Mutating a minibinder against 6-carboxy-5,6,7,8-tetrahydropterin synthase

The target is bacterial 6-carboxy-5,6,7,8-tetrahydropterin synthase: MPKWIVSKSIEIDASHIVEGYNGPCARLHGHRWRIEASIIVEKLNEIGIGIDFSEIKQKLENLNLDHQHLNDIISPATAESLAKYIFDTLKQQGLNVLKVTVWETPNNKIEYSDD

The starting binder is: GLEEKMREFFRKSGEYEKEARKLYKEFKEKAGKNKEARERLKEALETVKEIEDPEEAYETFRIVVRVLIKRVENQ

The two are predicted to dock like this:
């Protein structure tokens, strides 16, 4: 069956501490994170759109992750946990989520999907 | 203390020194009386100290300061 995958990302500024790590990451620090949701769409509407990019953007922004200390929201406060948290939250909201991608830094990413 | 660590950070900030000083002034105004916020900033400066690139060090500092200010304002 044909399907489309619609992806949208946003950037957030957030701090975290990774407990149990014996290096600098065990101290408070912050990143500009990029978070992306990839949504499976099986039908288009009358004008050929599956899901509006602005709808995905708004749902990501509504997670209220920007300017937050991630340890207050997830545990442990890792990129892996963040990706799963976003995935589970969007899926619970009714989106057909293929995967969530989180860049902790520009060159380091985590992808989470459910199988 | 915090003031000593901030002076060290300013010395290493290069072209970002003016912005760092402005942001630290805002921190002092909005969060400077909060003991937890001051201790958290001190902790973060130890991490920032290890960052060689002034732009990356400043960006890390800015993110932490903005988070700390928001936490104090939400208390």

Every structure and binding outcome below is a computed prediction rather than a measurement.

Candidate 1. If E46L is engineered into the starting binder, the target is predicted to find it an essentially unchanged partner. On the binder's third helix, E46 only grazes target R27, whereas leucine rests against it. The added packing brings no evident benefit, so E46 stays.

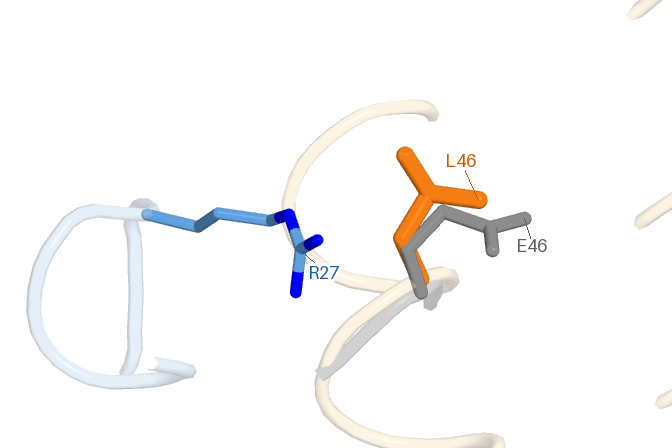
E46L beside target R27, with the old side chain in gray, the new one in orange and the target residue in blue. In every panel, a dashed line is a polar contact in that particular model; some don't hold up in repeat predictions, and the text doesn't count them.

Candidate 2. Versus the starting design, R66E is predicted to bind better. R66, on the binder's fourth helix, hardly reaches target H67, while glutamate forms a hydrogen bond with it. That bond may outweigh the cost of placing a negative charge near target D13. R66E is carried forward.

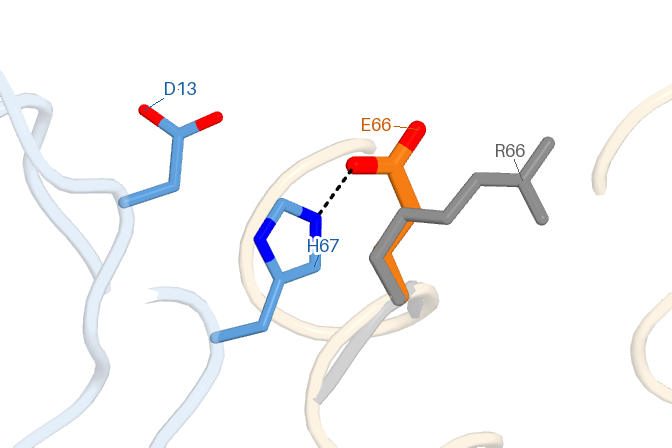
R66E with target D13 and H67.

Candidate 3. The R40F change is modelled as about neutral for binding. R40, on the binder's third helix, lies against target L28 and hydrogen-bonds to target H69. Phenylalanine packs against both but cannot make that bond, and binder E43 and T47 lose contacts with the target's R27–L28 loop. Gains and losses may cancel, and the mutation is dropped.

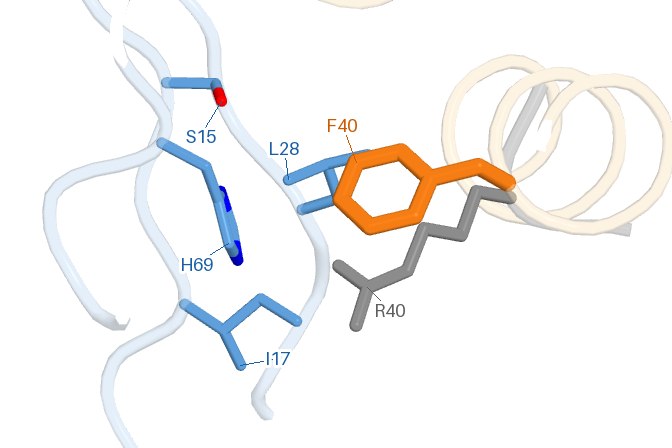
R40F with target S15, I17, L28 and H69.

Candidate 4. One would expect the E46F variant to bind about as tightly as the best design so far. Binder E46 now leans on target R27, and the aromatic ring does likewise, although polar contacts from binder E43, T47 and E50 disappear. Neither hydrophobic replacement offers an advantage here, so glutamate remains.

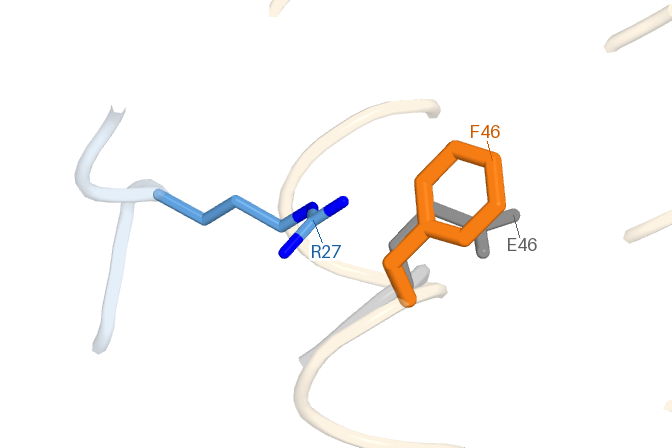
E46F beside target R27.

Candidate 5. With V67A, interaction with the target is predicted to be strongly disfavoured. V67, on the binder's fourth helix, nestles among target S15, H67, Q68 and H69. The alanine variant cannot be placed reliably on the target, so its contacts are unknown. Valine's branched side chain probably fills space that a lone methyl group leaves empty, and V67 is retained.

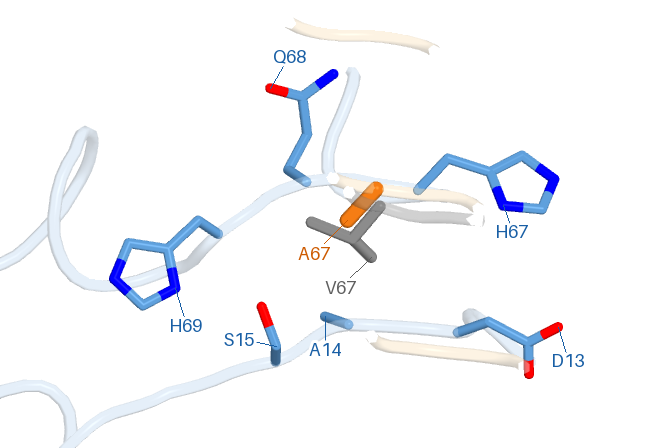
V67A with target D13, A14, S15, H67, Q68 and H69.

Candidate 6. If E66Q is built into the binder, the target is expected to find it a looser partner. Glutamine keeps the hydrogen bond to target H67, adds packing against it and removes the like charge near target D13, so the contacts do not explain the decline. Since glutamate outperforms both arginine and glutamine, the negative charge itself may matter. Binder E66 stays.

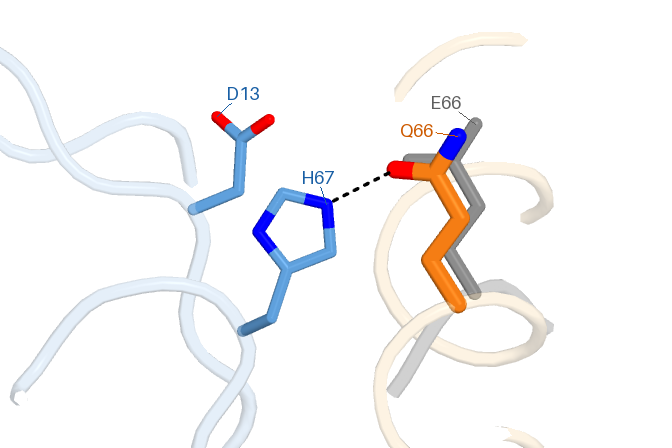
E66Q with target D13 and H67.

Candidate 7. Versus the best design so far, R62E is predicted to bind far worse. R62, on the binder's fourth helix, forms a salt bridge with target D13 despite lying near the positive target R32. Glutamate loses that bridge and only brushes R32. A new bridge from binder E59 to target R32 apparently cannot compensate, and the mutation is rejected.

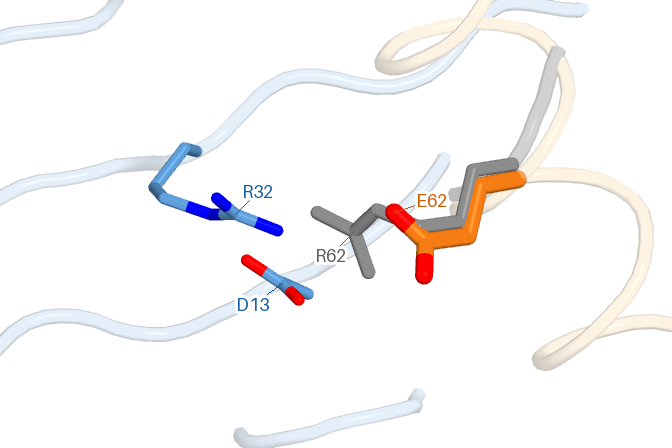
R62E with target D13 and R32.

Candidate 8. The combined R62Y, I63K and K70Y change greatly hurts predicted binding. On the binder's fourth helix, it removes the arginine paired with target D13, the isoleucine covering target D13, A14 and G30 through R32, and the lysine that touches target H67 and hydrogen-bonds to the backbone of target D66. No dependable binding arrangement emerges, and no single mutation can be blamed. All three are discarded.

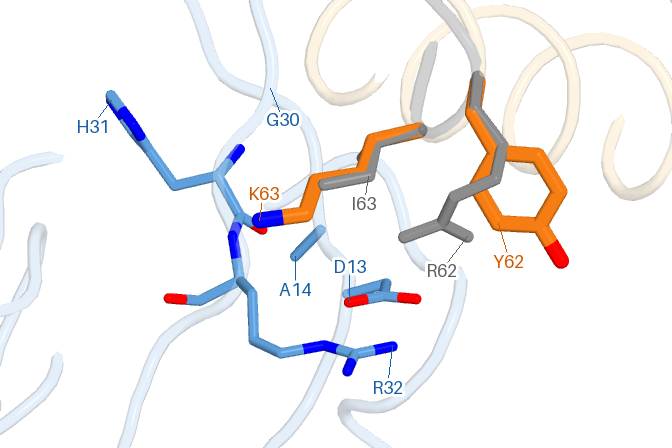
I63K and R62Y, with the variant laid onto the earlier design's pose, beside target D13, A14, G30, H31 and R32.

Candidate 9. One would expect the E50Y variant to hold the target about as tightly as the best design so far. E50, on the binder's third helix, forms a salt bridge with target R27, while tyrosine finds no lasting contact. Binder T47 also loses its hydrogen bond to that arginine, suggesting that these polar links contribute little. E50 is left in place.

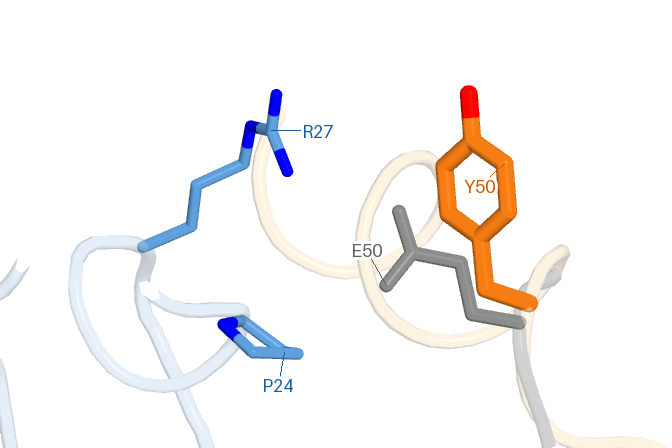
E50Y with target P24 and R27.

Candidate 10. With R71K, interaction with the target is predicted to be largely unaffected. At this position on the binder's fourth helix, lysine preserves the salt bridge to target D72 but gives up arginine's packing against target H69. Either positive side chain seems adequate, and the best design so far keeps R71.

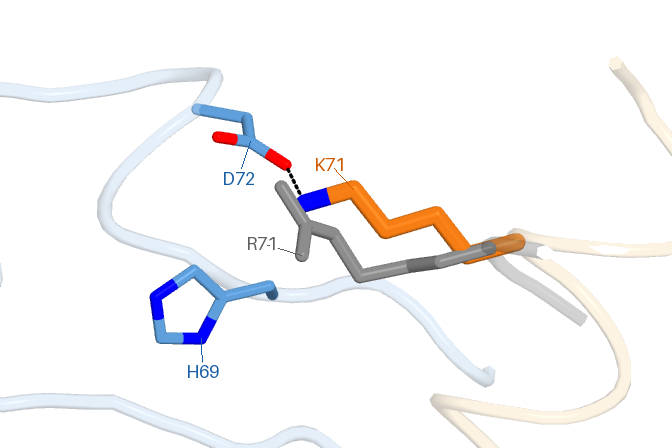
R71K with target H69 and D72.

Candidate 11. If R40L is introduced, the target is expected to find the binder much the same partner. Leucine still rests on target L28, but the hydrogen bond to target H69 goes, as does the one from binder T47 to target R27. Arginine, phenylalanine and leucine all reach target L28, which may be enough at this position. The mutation is not adopted.

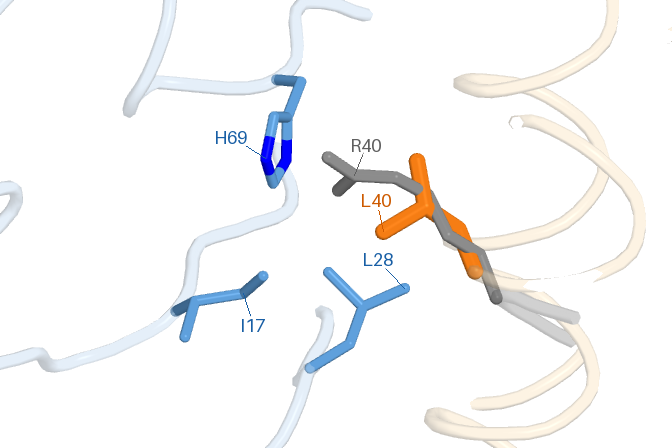
R40L with target I17, L28 and H69.

Candidate 12. Versus the best design so far, T47S is computed to bind better. T47, on the binder's third helix, hydrogen-bonds to target R27 and touches target H29. Serine instead lies against R27 and bonds to the backbone of target L28, a role that binder E43 gives up. The backbone of binder E46 also gains a bond to target R27. Losing a methyl group may let the hydroxyl reach the loop's main chain, and T47S is carried forward.

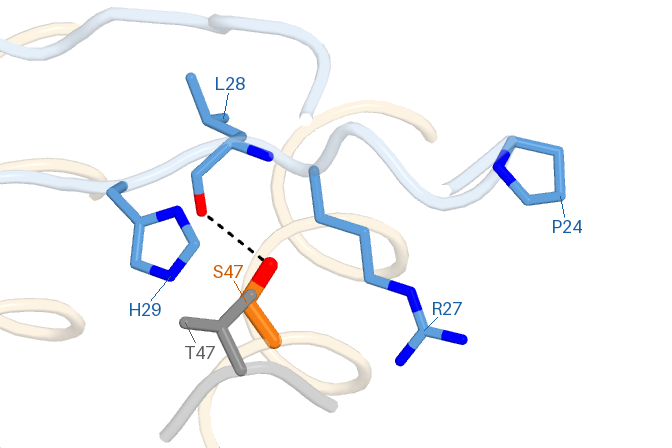
T47S with target P24, R27, L28 and H29.

Candidate 13. The A44L change is roughly neutral for predicted binding. A44, on the binder's third helix, only skims target L28, and leucine does no more despite its size. The extra bulk seems to find nothing to fill, so alanine stays.

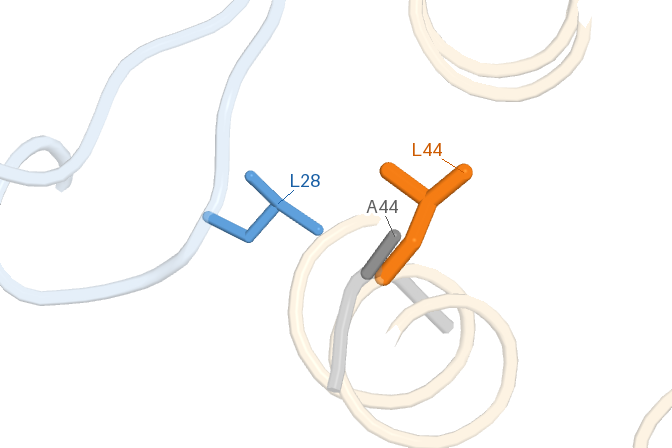
A44L beside target L28.

Candidate 14. One would expect the I63F variant to bind far more weakly than the best design so far. Binder I63 fits against the target's strand residues D13, A14, G30 and H31, whereas the phenylalanine variant has no trustworthy placement. A large, rigid ring is probably a poor match for this surface. I63 is retained.

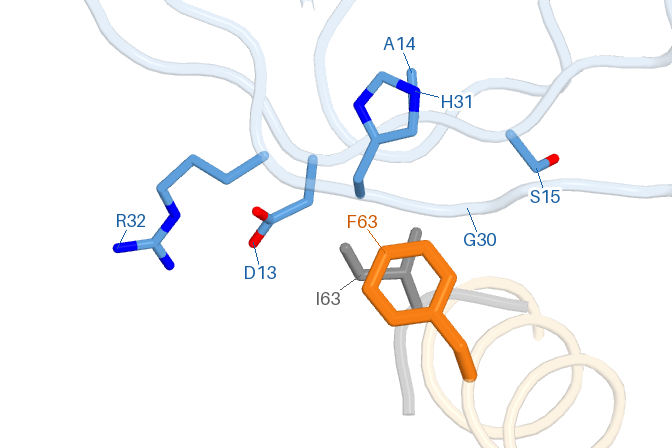
I63F with target D13, A14, S15, G30, H31 and R32.

Candidate 15. With R62E, now in the binder carrying S47, interaction is again predicted to be strongly disfavoured. The salt bridge to target D13 vanishes, and glutamate makes no persistent contact. Added packing by binder V64 and R71 does not rescue it. The repeat supports a preference for positive charge opposite target D13, and binder R62 stays.

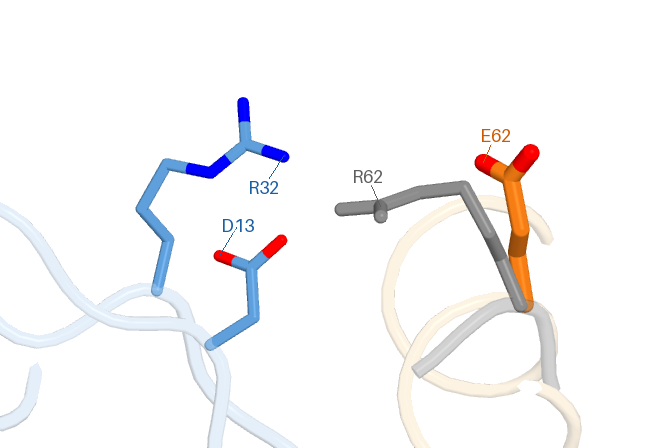
R62E beside target D13 and R32.

Candidate 16. If S47D is engineered into the binder, the target is predicted to find it a much looser partner. Aspartate touches target L28 but lacks serine's hydrogen bond to its backbone, and binder R40, E46 and E50 lose contacts with the same loop. Unlike serine or threonine, a charged aspartate side chain cannot donate a hydrogen bond and is costly to bury, which may explain the loss. S47 is kept.

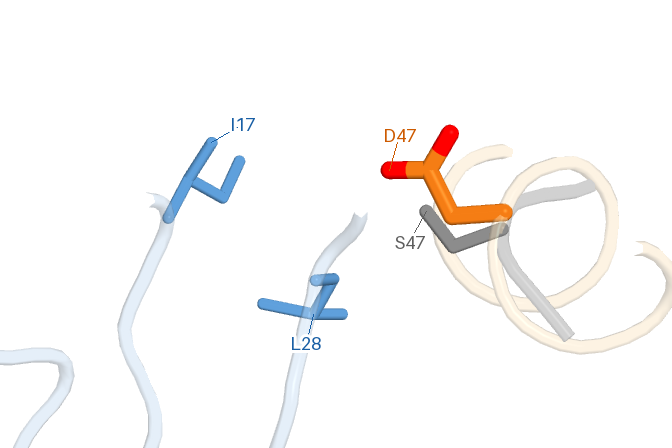
S47D, with the old binder laid onto the new pose, beside target I17 and L28.

Candidate 17. Versus the best design so far, T60S is modelled to bind better. On the binder's fourth helix, both side chains hydrogen-bond to the backbone of target G30, but serine sheds threonine's contact with target H29. Binder V64 now meets H29, and binder E43 and A44 meet target L28, while some contacts with target R27 fade. The smaller residue may let its neighbours settle against the loop. T60S is carried forward.

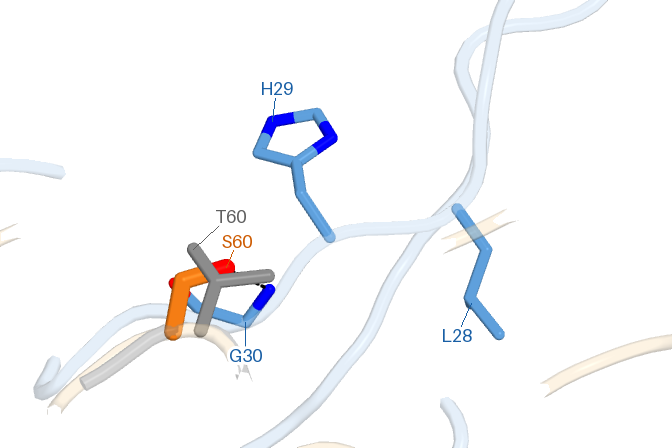
T60S with target L28, H29 and G30.

Candidate 18. The R21E change is predicted to be about neutral for binding. This position lies on the binder's second helix, where neither side chain keeps in contact with the target. That probably explains why reversing the charge matters so little, and R21 remains.

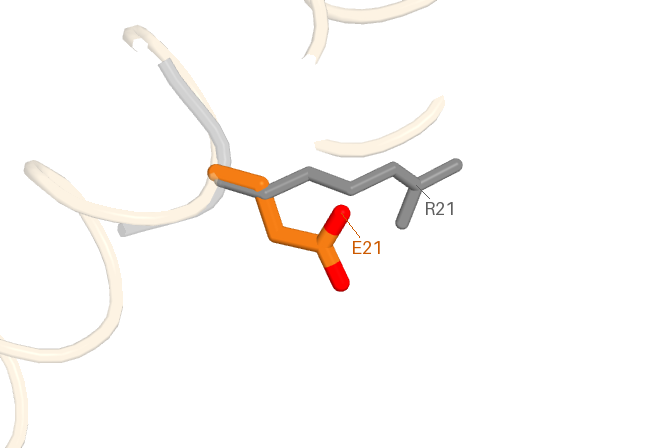
R21E, with no target residue near enough to be drawn.

Candidate 19. One would expect the variant combining E43M, L68I and R71K to bind more tightly than the best design so far. On the binder's third helix, M43 keeps glutamate's packing against target L28 but loses the bond to its backbone and the contact with target R27. On the fourth helix, neither L68 nor I68 steadily engages the target, and K71 preserves the bridge to target D72. Binder S47 gains packing and a hydrogen bond at target L28, and its own backbone bonds to target H29. A better seating of this loop may explain the gain. R71K alone is neutral in candidate 10, but no mutation is isolated here, and all three are kept.

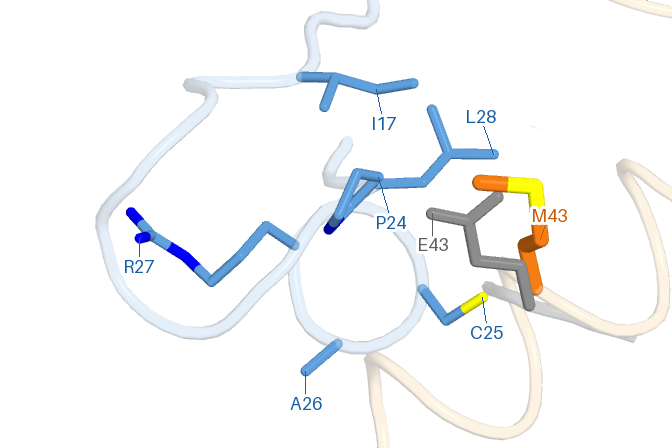
E43M with target I17, P24, C25, A26, R27 and L28.

The best design overall is candidate 19, which carries E43M, T47S, T60S, R66E, L68I and R71K and is predicted to bind far better than the start, with a confidently modelled interface: GLEEKMREFFRKSGEYEKEARKLYKEFKEKAGKNKEARERLKMALESVKEIEDPEEAYESFRIVVEVIIKKVENQ

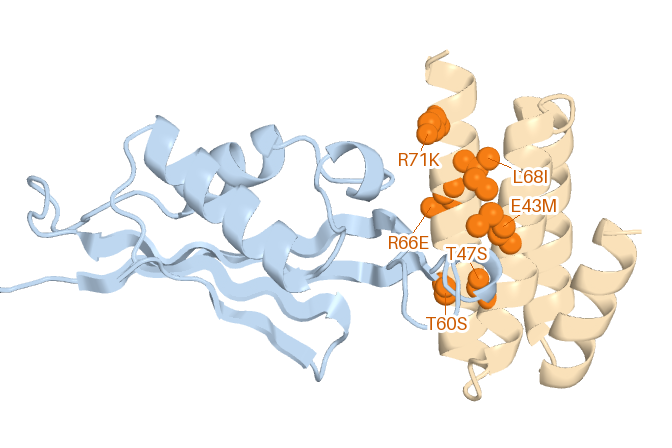
The whole final complex, with the target in pale blue, the binder in pale orange and the side chains that differ from the start as orange spheres.

Against this target, the predictions favor a fourth helix with medium-sized, branched hydrophobic residues: binder I63 on the target's strands and binder V67 against target S15 and H67 through H69. Around them, they favor a positive binder R62 opposite target D13, glutamate at binder position 66 beside target H67, and either arginine or lysine at binder position 71 opposite target D72. Binder V64 and K70 also make contact, but neither is tested alone.

Along target L28 through G30, the predictions favor small hydroxyl side chains that reach the backbone, with serine ahead of threonine at binder positions 47 and 60. Hydrophobic replacements at binder positions 40, 44, 46 and 50 bring no predicted gain. The binder changes to avoid are shrinking V67 to alanine, putting a bulky ring at 63, replacing E66 with glutamine or arginine, and placing a negative charge at 47 or 62.